# Tuning a nanobody against a VCBS domain-containing protein

The target is a VCBS domain-containing protein from Betaproteobacteria.

Target sequence, possibly a single domain of the protein: VITPHTQGDDKGQVKEDTVLSTQGKLDVSDADAGQAHFQTQSDTAGTYGKFSIDSDGHWRYDLNNNDPTIQALTEGETRTETFTVKSADGTTSTVTITIVGTNDTAVISTGAGQVKEDT

Starting nanobody, numbered sequentially rather than by an antibody scheme: QVQLQESGGGSVQAGGSLRLSCVASGSIHSLNGMDWYRQAPGKQRELVAGIFGTDYTVYGDFVKGRFTISRDNAKNTVYLQMDSLKPEDTAVYYCAAFRRLRGGLFEVYWGHGTQVTVSS

The predicted pose of the binder on its target:
């Protein structure tokens, strides 16, 4: 059985330009102690970043802050993505990442304006 | 309260090496990891290297084996060995530390940054 180490450790939040990584820990229990570990992942590609998890269940997500879709996010806009994790015996669970935009990339306030960008 | 102190930045010619250090102090007993980020003028802050869990490491794609992150837990210090430096590595390098909170939130602490300048 896979469970968050603390409540909410199956979720993470990053914020463009300011909080570029999030981390957590999942626990796995199994009657067979040799199967109470995770299949590792290293830099598993998501849509907006990369996910990693070690055999002890420590995971991290690293946002690609250069992603154009992410840079276009404004305050109040979000994106989500999920990653599947797997124990040694094949039990699965998910980690959900929320990506929050910031004012420093507002379409109106930076770079070419909306009119110039489309023309 | 956590304070992060970066050191080891400076100027070097292309092909050279530098070693950055970051020492954490304050309420550090519950920190979950420490990372290096960088930001060049006019560019977005990006991950250089992170170390978490039982010495699992991650690196930004641009690193391509040139940098190595390590830590000394007895000294609450994380290091970044930078070899084969290129002019495009010129940036302010920031140490970041994380404390996990409930609900998938966490506190992020940033150092003040140390300048690395690589001349051609």
């Amino acid at each position: 059985v896979i469970t968050p180490h603390t409540q909410g450790d199956d979720k993470g939040q990053v914020k463009e330009d300011t909080v570029l990584s999030t981390q957590g820990k999942l626990d796995v229990s199994d009657a067979d102690a040799g199967q109470a570990h995770f299949q590792t992942q290293s830099d598993t590609a998501g849509t907006y970043g990369k996910f990693s998890i070690d055999s002890d269940g420590h995971w991290r997500y690293d946002l690609n802050n250069n992603d154009p879709t992410i840079q276009a996010l404004t305050e109040g806009e979000t994106r989500t993505e999920t990653f599947t994790v797997k124990s040694a015996d094949g039990t699965t669970s998910t980690v959900t990442i929320t990506i929050v935009g910031t004012n420093d990339t507002a379409v109106i306030s930076t770079g070419a304006g909306q009119v110039k960008e489309d023309t | 309260q956590v304070q992060l102190q970066e050191s080891g930045g400076g100027s070097v010619q292309a092909g050279g090496s530098l070693r950055l250090s970051c020492v954490a102090s304050g309420s550090i007993h519950s920190l979950n990891g420490m990372d290096w980020y960088r930001q060049a003028p006019g560019k977005q802050r990006e991950l250089v290297a992170g170390i978490f869990g039982t010495d699992y490491t991650v690196y930004g794609d641009f690193v391509k084996g040139r940098f190595t992150i390590s830590r000394d837990n007895a000294k609450n210090t994380v290091y970044l060995q930078m070899d084969s430096l290129k002019p495009e590595d010129t940036a302010v390098y920031y140490c970041a530390a994380f404390r996990r909170l409930r609900g998938g939130l966490f506190e992020v602490y940033w150092g003040h940054g140390t300048q690395v300048t690589v001349s051609s």

Every structure and effect described here is computed, and none comes from a measurement.

## CDR3 and CDR1 beside target Thr22 and Gln23

Binder Phe106, in CDR3, rests against Thr22 on a strand of the target. Should we worry that p.Phe106Asn will spoil binding?

No, binding is predicted to improve. Asn106 keeps the contact with Thr22 and adds a hydrogen bond to it, although binder Arg45 loses a backbone hydrogen bond to target Asn65. A polar amide probably suits threonine better than a hydrophobic ring does. This mutant becomes the baseline, the design on which the next change is made.

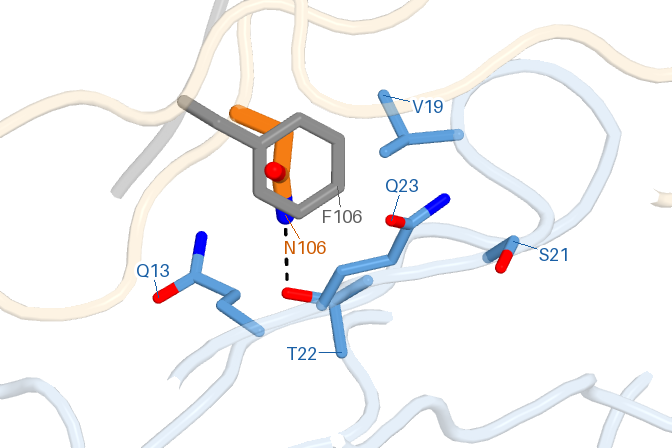
The p.Phe106Asn change, with the old side chain in gray, the new one in orange and target residues, including Ser21, Thr22 and Gln23, in blue. Only one of the repeated predictions is pictured each time, with dashes for its possible hydrogen bonds; some don't hold up in repeat predictions, and the text doesn't count them.

In CDR1, binder Asn32 only grazes target Gln23. Does the p.Asn32Ser mutant bind more or less avidly than the baseline?

About equally avidly, the prediction says. Ser32 forms a hydrogen bond with Gln23, but such a bond may do little more than replace those that both partners make with water. The baseline keeps Asn32.

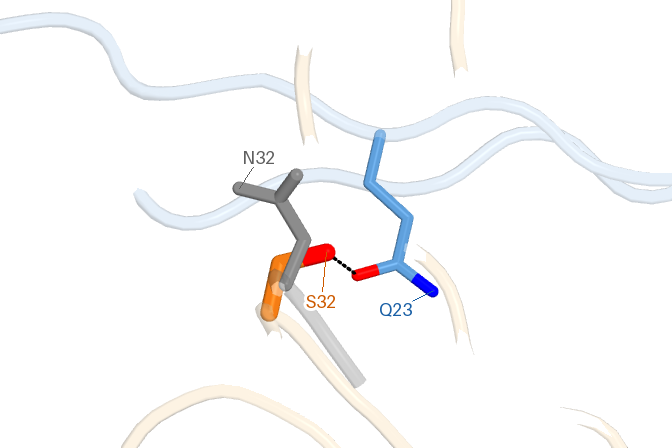
The p.Asn32Ser change beside target Gln23.

## CDR2 and CDR3 along the target's strands

The ring of binder Phe52, in CDR2, lies across target His58, Trp59 and Arg60. Would p.Phe52Ala make the nanobody hold on more tightly or more loosely?

More loosely, as modelled. Alanine merely brushes target Gln23 and Arg60, and binder Thr54 loses its hydrogen bond to target Asp56. Binder Tyr37 and Tyr56 gain hydrogen bonds to target Ser21 and Ser52 respectively, but these apparently cannot replace the surface that the ring covers. Phe52 stays.

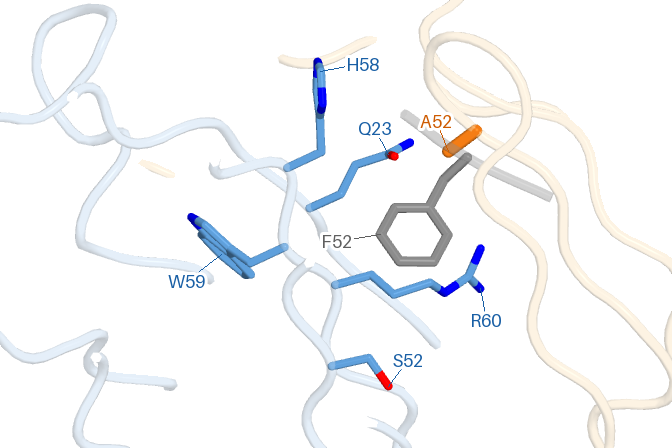
The p.Phe52Ala change with target Gln23, Ser52, His58, Trp59 and Arg60.

Binder Phe98, in CDR3, leans on target Ser21. Would you rate p.Phe98Glu as positive, negative or null for affinity?

Most likely null, going by the prediction. Glu98 makes only glancing contact with target Ser21, Thr22 and Gln23. Elsewhere, binder Asn32 settles against target Gln23, and binder Asp35 is no longer close to the like charge of target Asp62. Either the ring contributes little or these shifts offset its loss. The change is not kept.

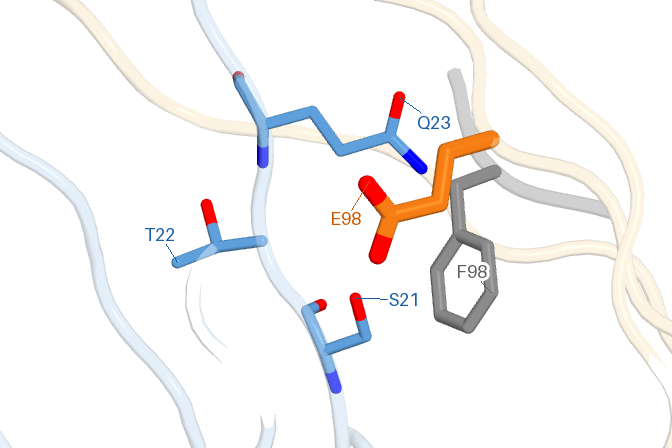
The p.Phe98Glu change next to target Ser21, Thr22 and Gln23.

Consider p.Val58Phe, at a CDR2 position where the binder's valine sits against target Arg60. Does it raise, lower or preserve binding?

It lowers predicted binding sharply. The mutant cannot be placed on the target with confidence, so there are no new contacts to interpret. One plausible reading is that a rigid ring does not fit where the compact valine meets Arg60. The baseline retains Val58.

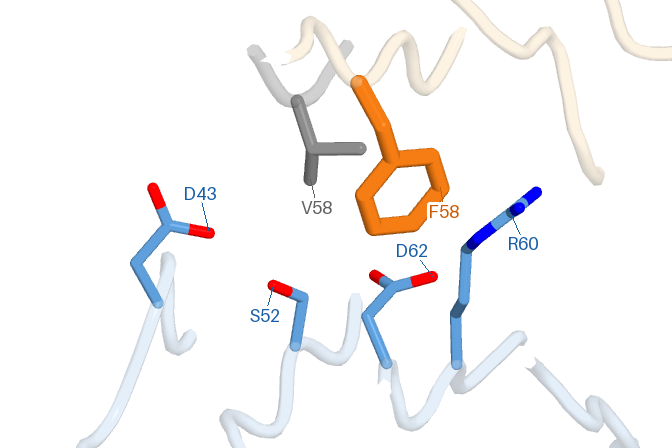
The p.Val58Phe change with target Asp43, Ser52, Arg60 and Asp62.

Binder Ile51, also in CDR2, makes only faint contact with target Arg60. How might p.Ile51Phe affect recognition of the target?

Predicted recognition improves greatly. Phe51 makes backbone hydrogen bonds to target Gln23 and Arg60. Binder Phe52 now reaches target Ile53, binder Arg45 regains its bond to target Asn65, and binder Trp110 bonds to the backbone of target Thr18. Binder Asp35 also escapes the like charge of target Asp62, while hydrogen bonds from binder Thr54 to target Asp56 and from binder Tyr56 to the backbone of target Gln41 disappear.

Since the new bonds at position 51 use the backbone, the ring probably acts indirectly, by adjusting how CDR2 sits. The baseline now carries p.Ile51Phe/p.Phe106Asn.

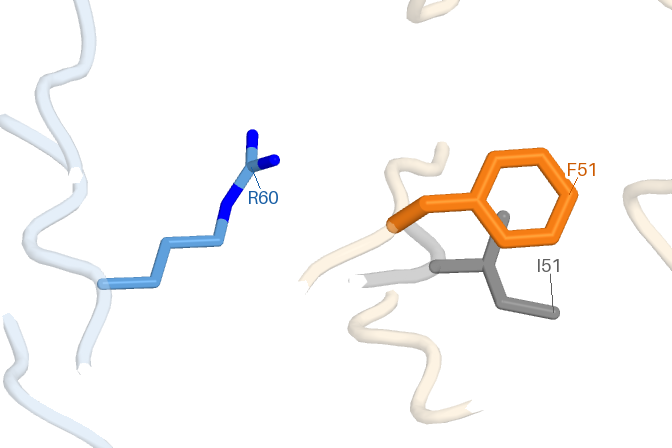
The p.Ile51Phe change beside target Arg60.

Binder Gly53, in CDR2, lies just within reach of target Gln23, Asp54 and His58. Is there reason to fear that p.Gly53Ser will harm binding?

Yes, binding is predicted to worsen. Ser53 presses against His58, but binder Phe51 loses its backbone hydrogen bond to target Gln23. Glycine takes up minimal room and allows unusual backbone angles, so even a small side chain may disturb the loop. The baseline is unchanged.

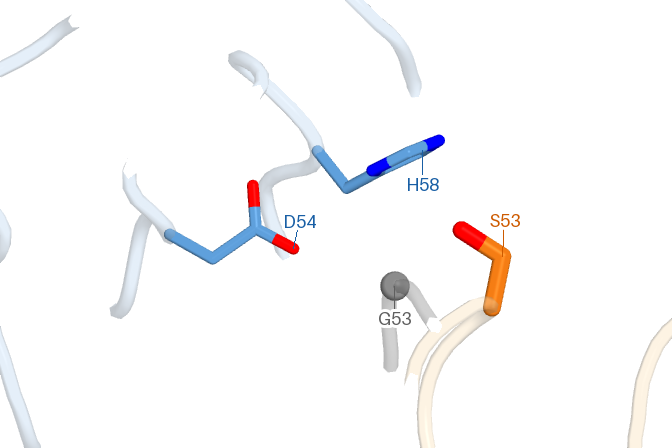
The p.Gly53Ser change near target Asp54 and His58.

In the present baseline, binder Phe98 in CDR3 only skims target Ser21. Would you expect p.Phe98Leu to bind less or more avidly?

The computed binding is about the same. Leu98 fits more closely against Ser21, to no evident benefit. With glutamate also tolerated on the earlier baseline, this side chain seems to matter little to the interface. Phe98 remains.

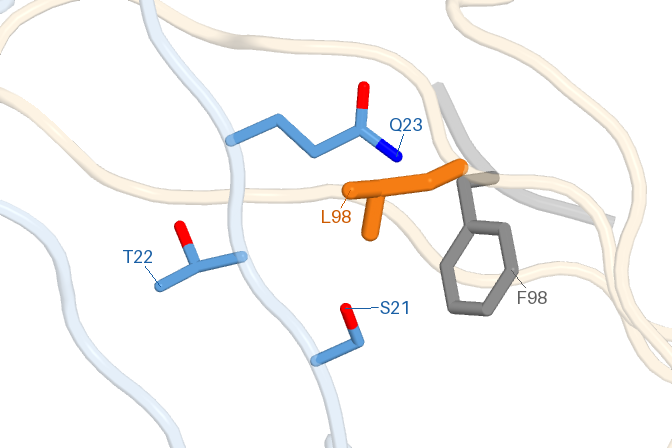
The p.Phe98Leu change alongside target Ser21, Thr22 and Gln23.

## CDR2 and CDR1 around target His58 and Arg60

Return to binder Gly53 and its light contact with target Gln23, Asp54 and His58. Does p.Gly53Phe give a tighter or a looser complex than the baseline?

A far looser one is predicted. The ring lies against Gln23 and His58, and hydrogen bonds appear from binder Glu46 to target Asn66 and from the backbone of binder Gly104 to target Thr22. However, binder Phe51 again loses its bond to Gln23, and binder Gln44 no longer rests on Asn66. The added bulk probably shifts the nanobody out of its preferred seat, and the change is dropped.

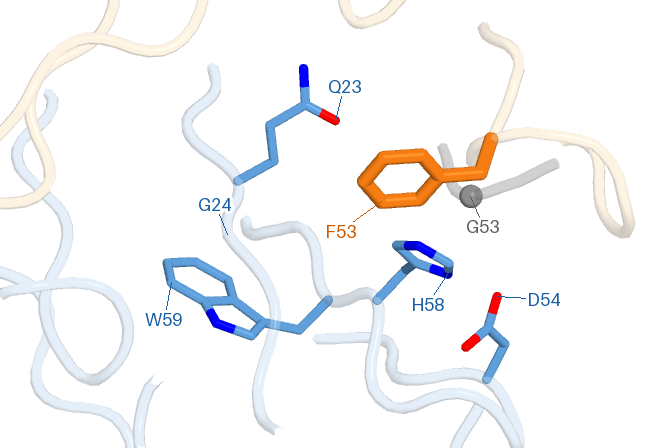
The p.Gly53Phe change among target Gln23, Gly24, Asp54, His58 and Trp59.

The change p.Gly53Tyr puts a ring bearing a hydroxyl at the same binder position, where glycine grazes target Gln23, Asp54 and His58. Is it positive, negative or null for affinity?

Strongly negative, according to the prediction. Tyr53 meets His58, and binder Glu46 bonds to target Asn66. Binder Phe51 loses its bond to Gln23, though, and binder Tyr56 comes away from Asp54. A hydroxyl seemingly does nothing to relieve the crowding, so Gly53 stays.

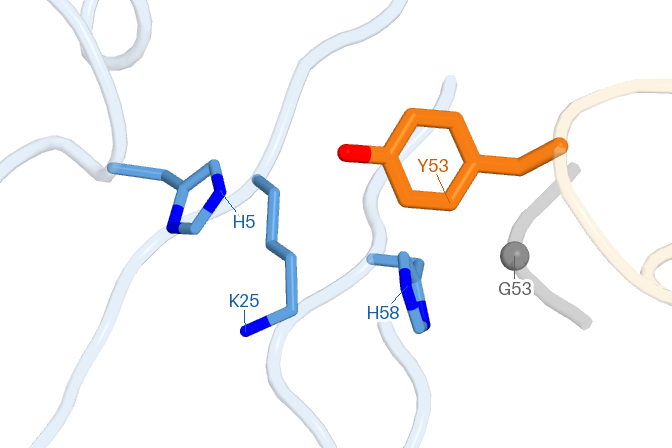
The p.Gly53Tyr change, with the old binder laid onto the new pose, near target His5, Lys25 and His58.

Now take binder Tyr56, in CDR2, which rests on target Asp54. Does p.Tyr56Trp raise binding, lower it or preserve it?

It is expected to preserve it. Trp56 keeps the contact with Asp54 and extends to target Thr40. Trading one neutral aromatic for another presumably offers the acidic aspartate nothing new, and the baseline stays as it is.

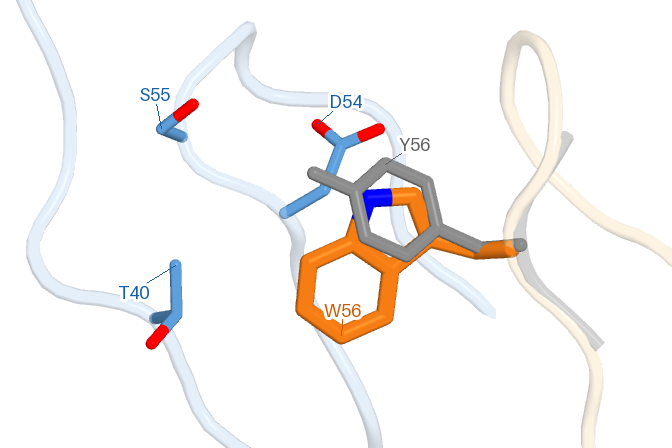
The p.Tyr56Trp change with target Thr40, Asp54 and Ser55.

Binder Phe52 now spans target Ser52, Ile53, His58, Trp59 and Arg60. What does p.Phe52Trp do to recognition?

Recognition suffers in the model. Trp52 holds on to target Ser52, Ile53 and Arg60 and picks up Asp54, but it gives up His58 and Trp59. A new hydrogen bond between the backbones of binder Gly103 and target Gln7 does not make up the difference. The site seems to select for phenylalanine's shape as well as for bulk, and Phe52 is retained.

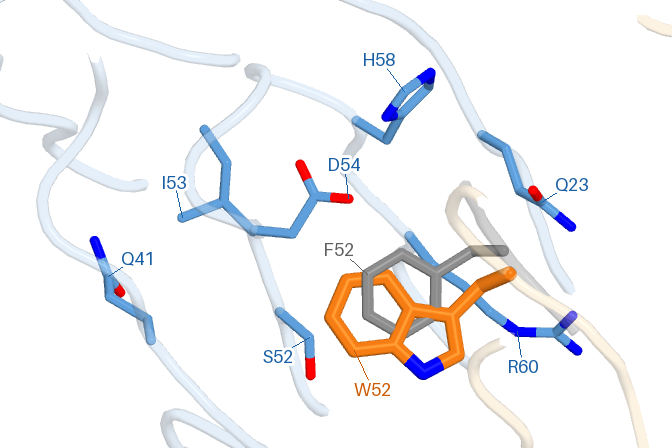
The p.Phe52Trp change with target Ser52, Ile53, Asp54, His58 and Arg60.

With p.Gly53Arg, a long, positively charged side chain replaces the binder glycine that skims target Gln23, Asp54 and His58. Should that worry us?

Yes, predicted binding is much weaker. Arg53 lies against His58 and forms no salt bridge with Asp54. Binder Tyr56 leaves Asp54 for target Ser42 and Ser52, and binder Asn106 bonds to the backbone of target Ser21. Meanwhile, binder Phe52 loses target Ile53, and binder Phe51 loses its bond to Gln23. That bond disappears with every replacement tried at position 53, which suggests that the loop's fit depends on glycine. The change is set aside.

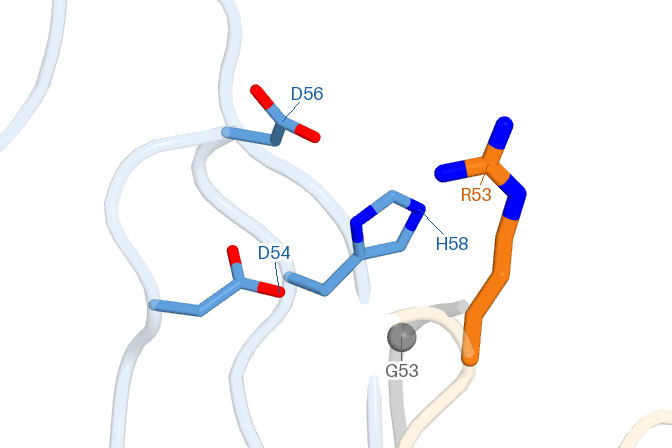
The p.Gly53Arg change near target Asp54, Asp56 and His58.

Binder Phe51 makes backbone hydrogen bonds to target Gln23 and Arg60. Is the p.Phe51His mutant a more or a less avid binder?

Less avid, by prediction. His51 keeps the bond to Arg60 but loses the one to Gln23. A smaller, more polar ring may support the loop less well, which fits the idea that this side chain positions the backbone. The baseline keeps Phe51.

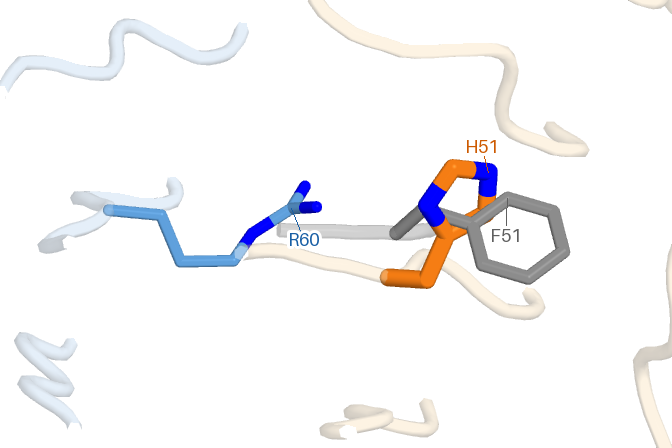
The p.Phe51His change beside target Arg60.

In CDR1, binder Asp35 forms a salt bridge with target Arg60. Will p.Asp35Gln bind more tightly or more loosely than the baseline?

Much more loosely, the calculation suggests. No reliable arrangement of the complex emerges, so the glutamine's contacts are unknown. Losing the negative charge that pairs with Arg60 is the likely cause, though the longer side chain could also contribute. Asp35 stays.

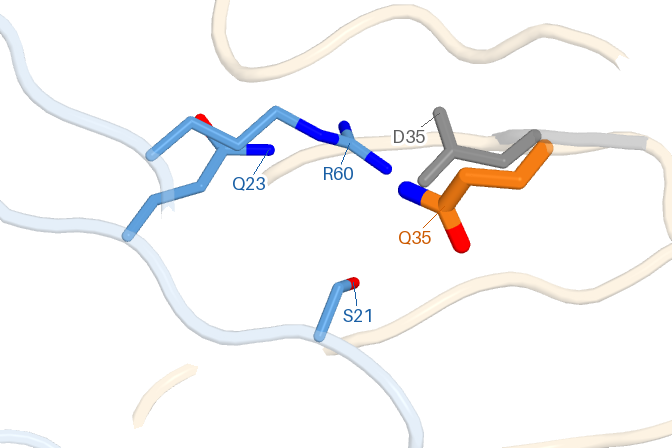
The p.Asp35Gln mutant laid onto the earlier design's pose, with target Ser21, Gln23 and Arg60.

On the baseline containing Phe51, binder Phe52 contacts target Ser52 and Ile53 as well as His58, Trp59 and Arg60. How would you rate p.Phe52Ala in this setting: positive, negative or null?

Strongly negative for predicted affinity, with a larger drop than before. Ala52 keeps only Arg60, and binder Phe51 loses its bond to target Gln23. Binder Tyr56 gains contact with target Ser52 and a hydrogen bond to the backbone of target Gln41, without rescuing the mutant. Removing the ring probably costs more now because more of the interface depends on it. The change is not carried forward.

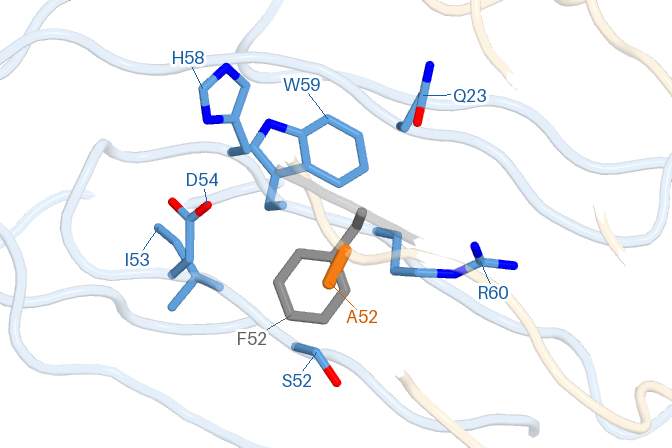
The p.Phe52Ala change among target Gln23, Ser52, Ile53, His58, Trp59 and Arg60.

## CDR2 beside target Asp54

Consider p.Tyr56Arg, which replaces the binder tyrosine lying against target Asp54. Does binding rise, fall or hold steady?

It is predicted to rise. Arg56 still lies against Asp54, while in CDR3 binder Phe98 gains contact with target Gln23 and binder Glu107 with target Ala112. A positive charge plausibly suits the acidic neighbour, although the model shows no salt bridge between them. This mutant becomes the baseline.

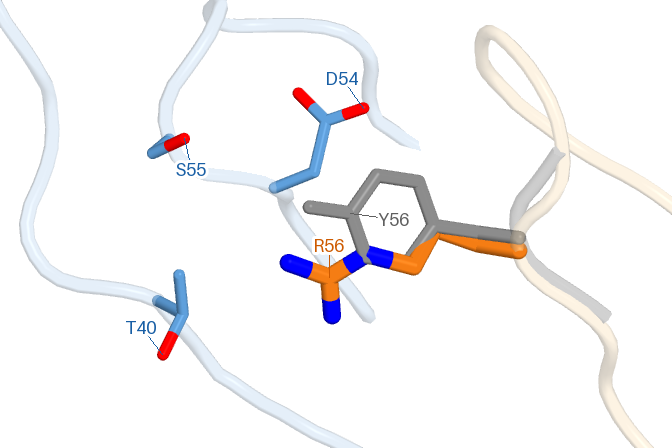
The p.Tyr56Arg change with target Thr40, Asp54 and Ser55.

With binder Arg56 resting on target Asp54, how does p.Arg56Lys affect recognition?

Predicted recognition looks essentially the same. Lys56 stays against Asp54, and binder Glu107 loses its contact with target Ala112 at no apparent cost. This suggests that the shared positive charge matters more than that CDR3 contact or arginine's particular shape. The baseline keeps Arg56.

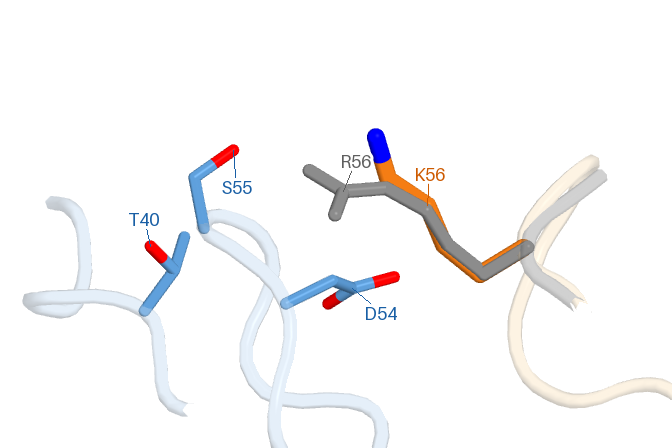
The p.Arg56Lys change next to target Thr40, Asp54 and Ser55.

## The whole interface

The best design overall is p.Ile51Phe/p.Tyr56Arg/p.Phe106Asn. It is predicted to bind far better than the starting nanobody, and its interface is modelled with confidence.

Final sequence: QVQLQESGGGSVQAGGSLRLSCVASGSIHSLNGMDWYRQAPGKQRELVAGFFGTDRTVYGDFVKGRFTISRDNAKNTVYLQMDSLKPEDTAVYYCAAFRRLRGGLNEVYWGHGTQVTVSS

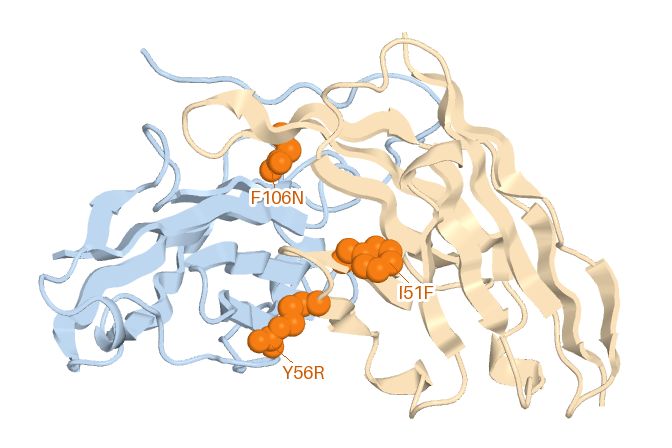
The whole final complex, with the target in pale blue, the binder in pale orange and the side chains that differ from the start as orange spheres.

The predictions favor a binder built around the target strand that carries His58, Trp59 and Arg60. On the binder, that means an acidic Asp35 to pair with Arg60, a compact Val58 against the same arginine, and Phe52 lying across the strand. Phenylalanine at binder position 51 and glycine at 53 appear to hold CDR2 where its backbone can bond to target Gln23.

Around this core, the predictions favor arginine or lysine at binder position 56, beside target Asp54, and a hydrogen-bonding asparagine at 106, beside target Thr22. Binder positions 32 and 98 tolerate the replacements tried. The final model also has salt bridges from binder Asp61 to target Lys50 and from binder Arg100 to target Asp9, with framework Tyr37 and Arg45 against target Leu20, but no mutant tests their importance.

The changes to avoid in the binder, on these predictions, are adding a side chain at position 53, shrinking or enlarging Phe52, putting a bulky ring at 58 or a polar ring at 51, and giving up the charge of Asp35.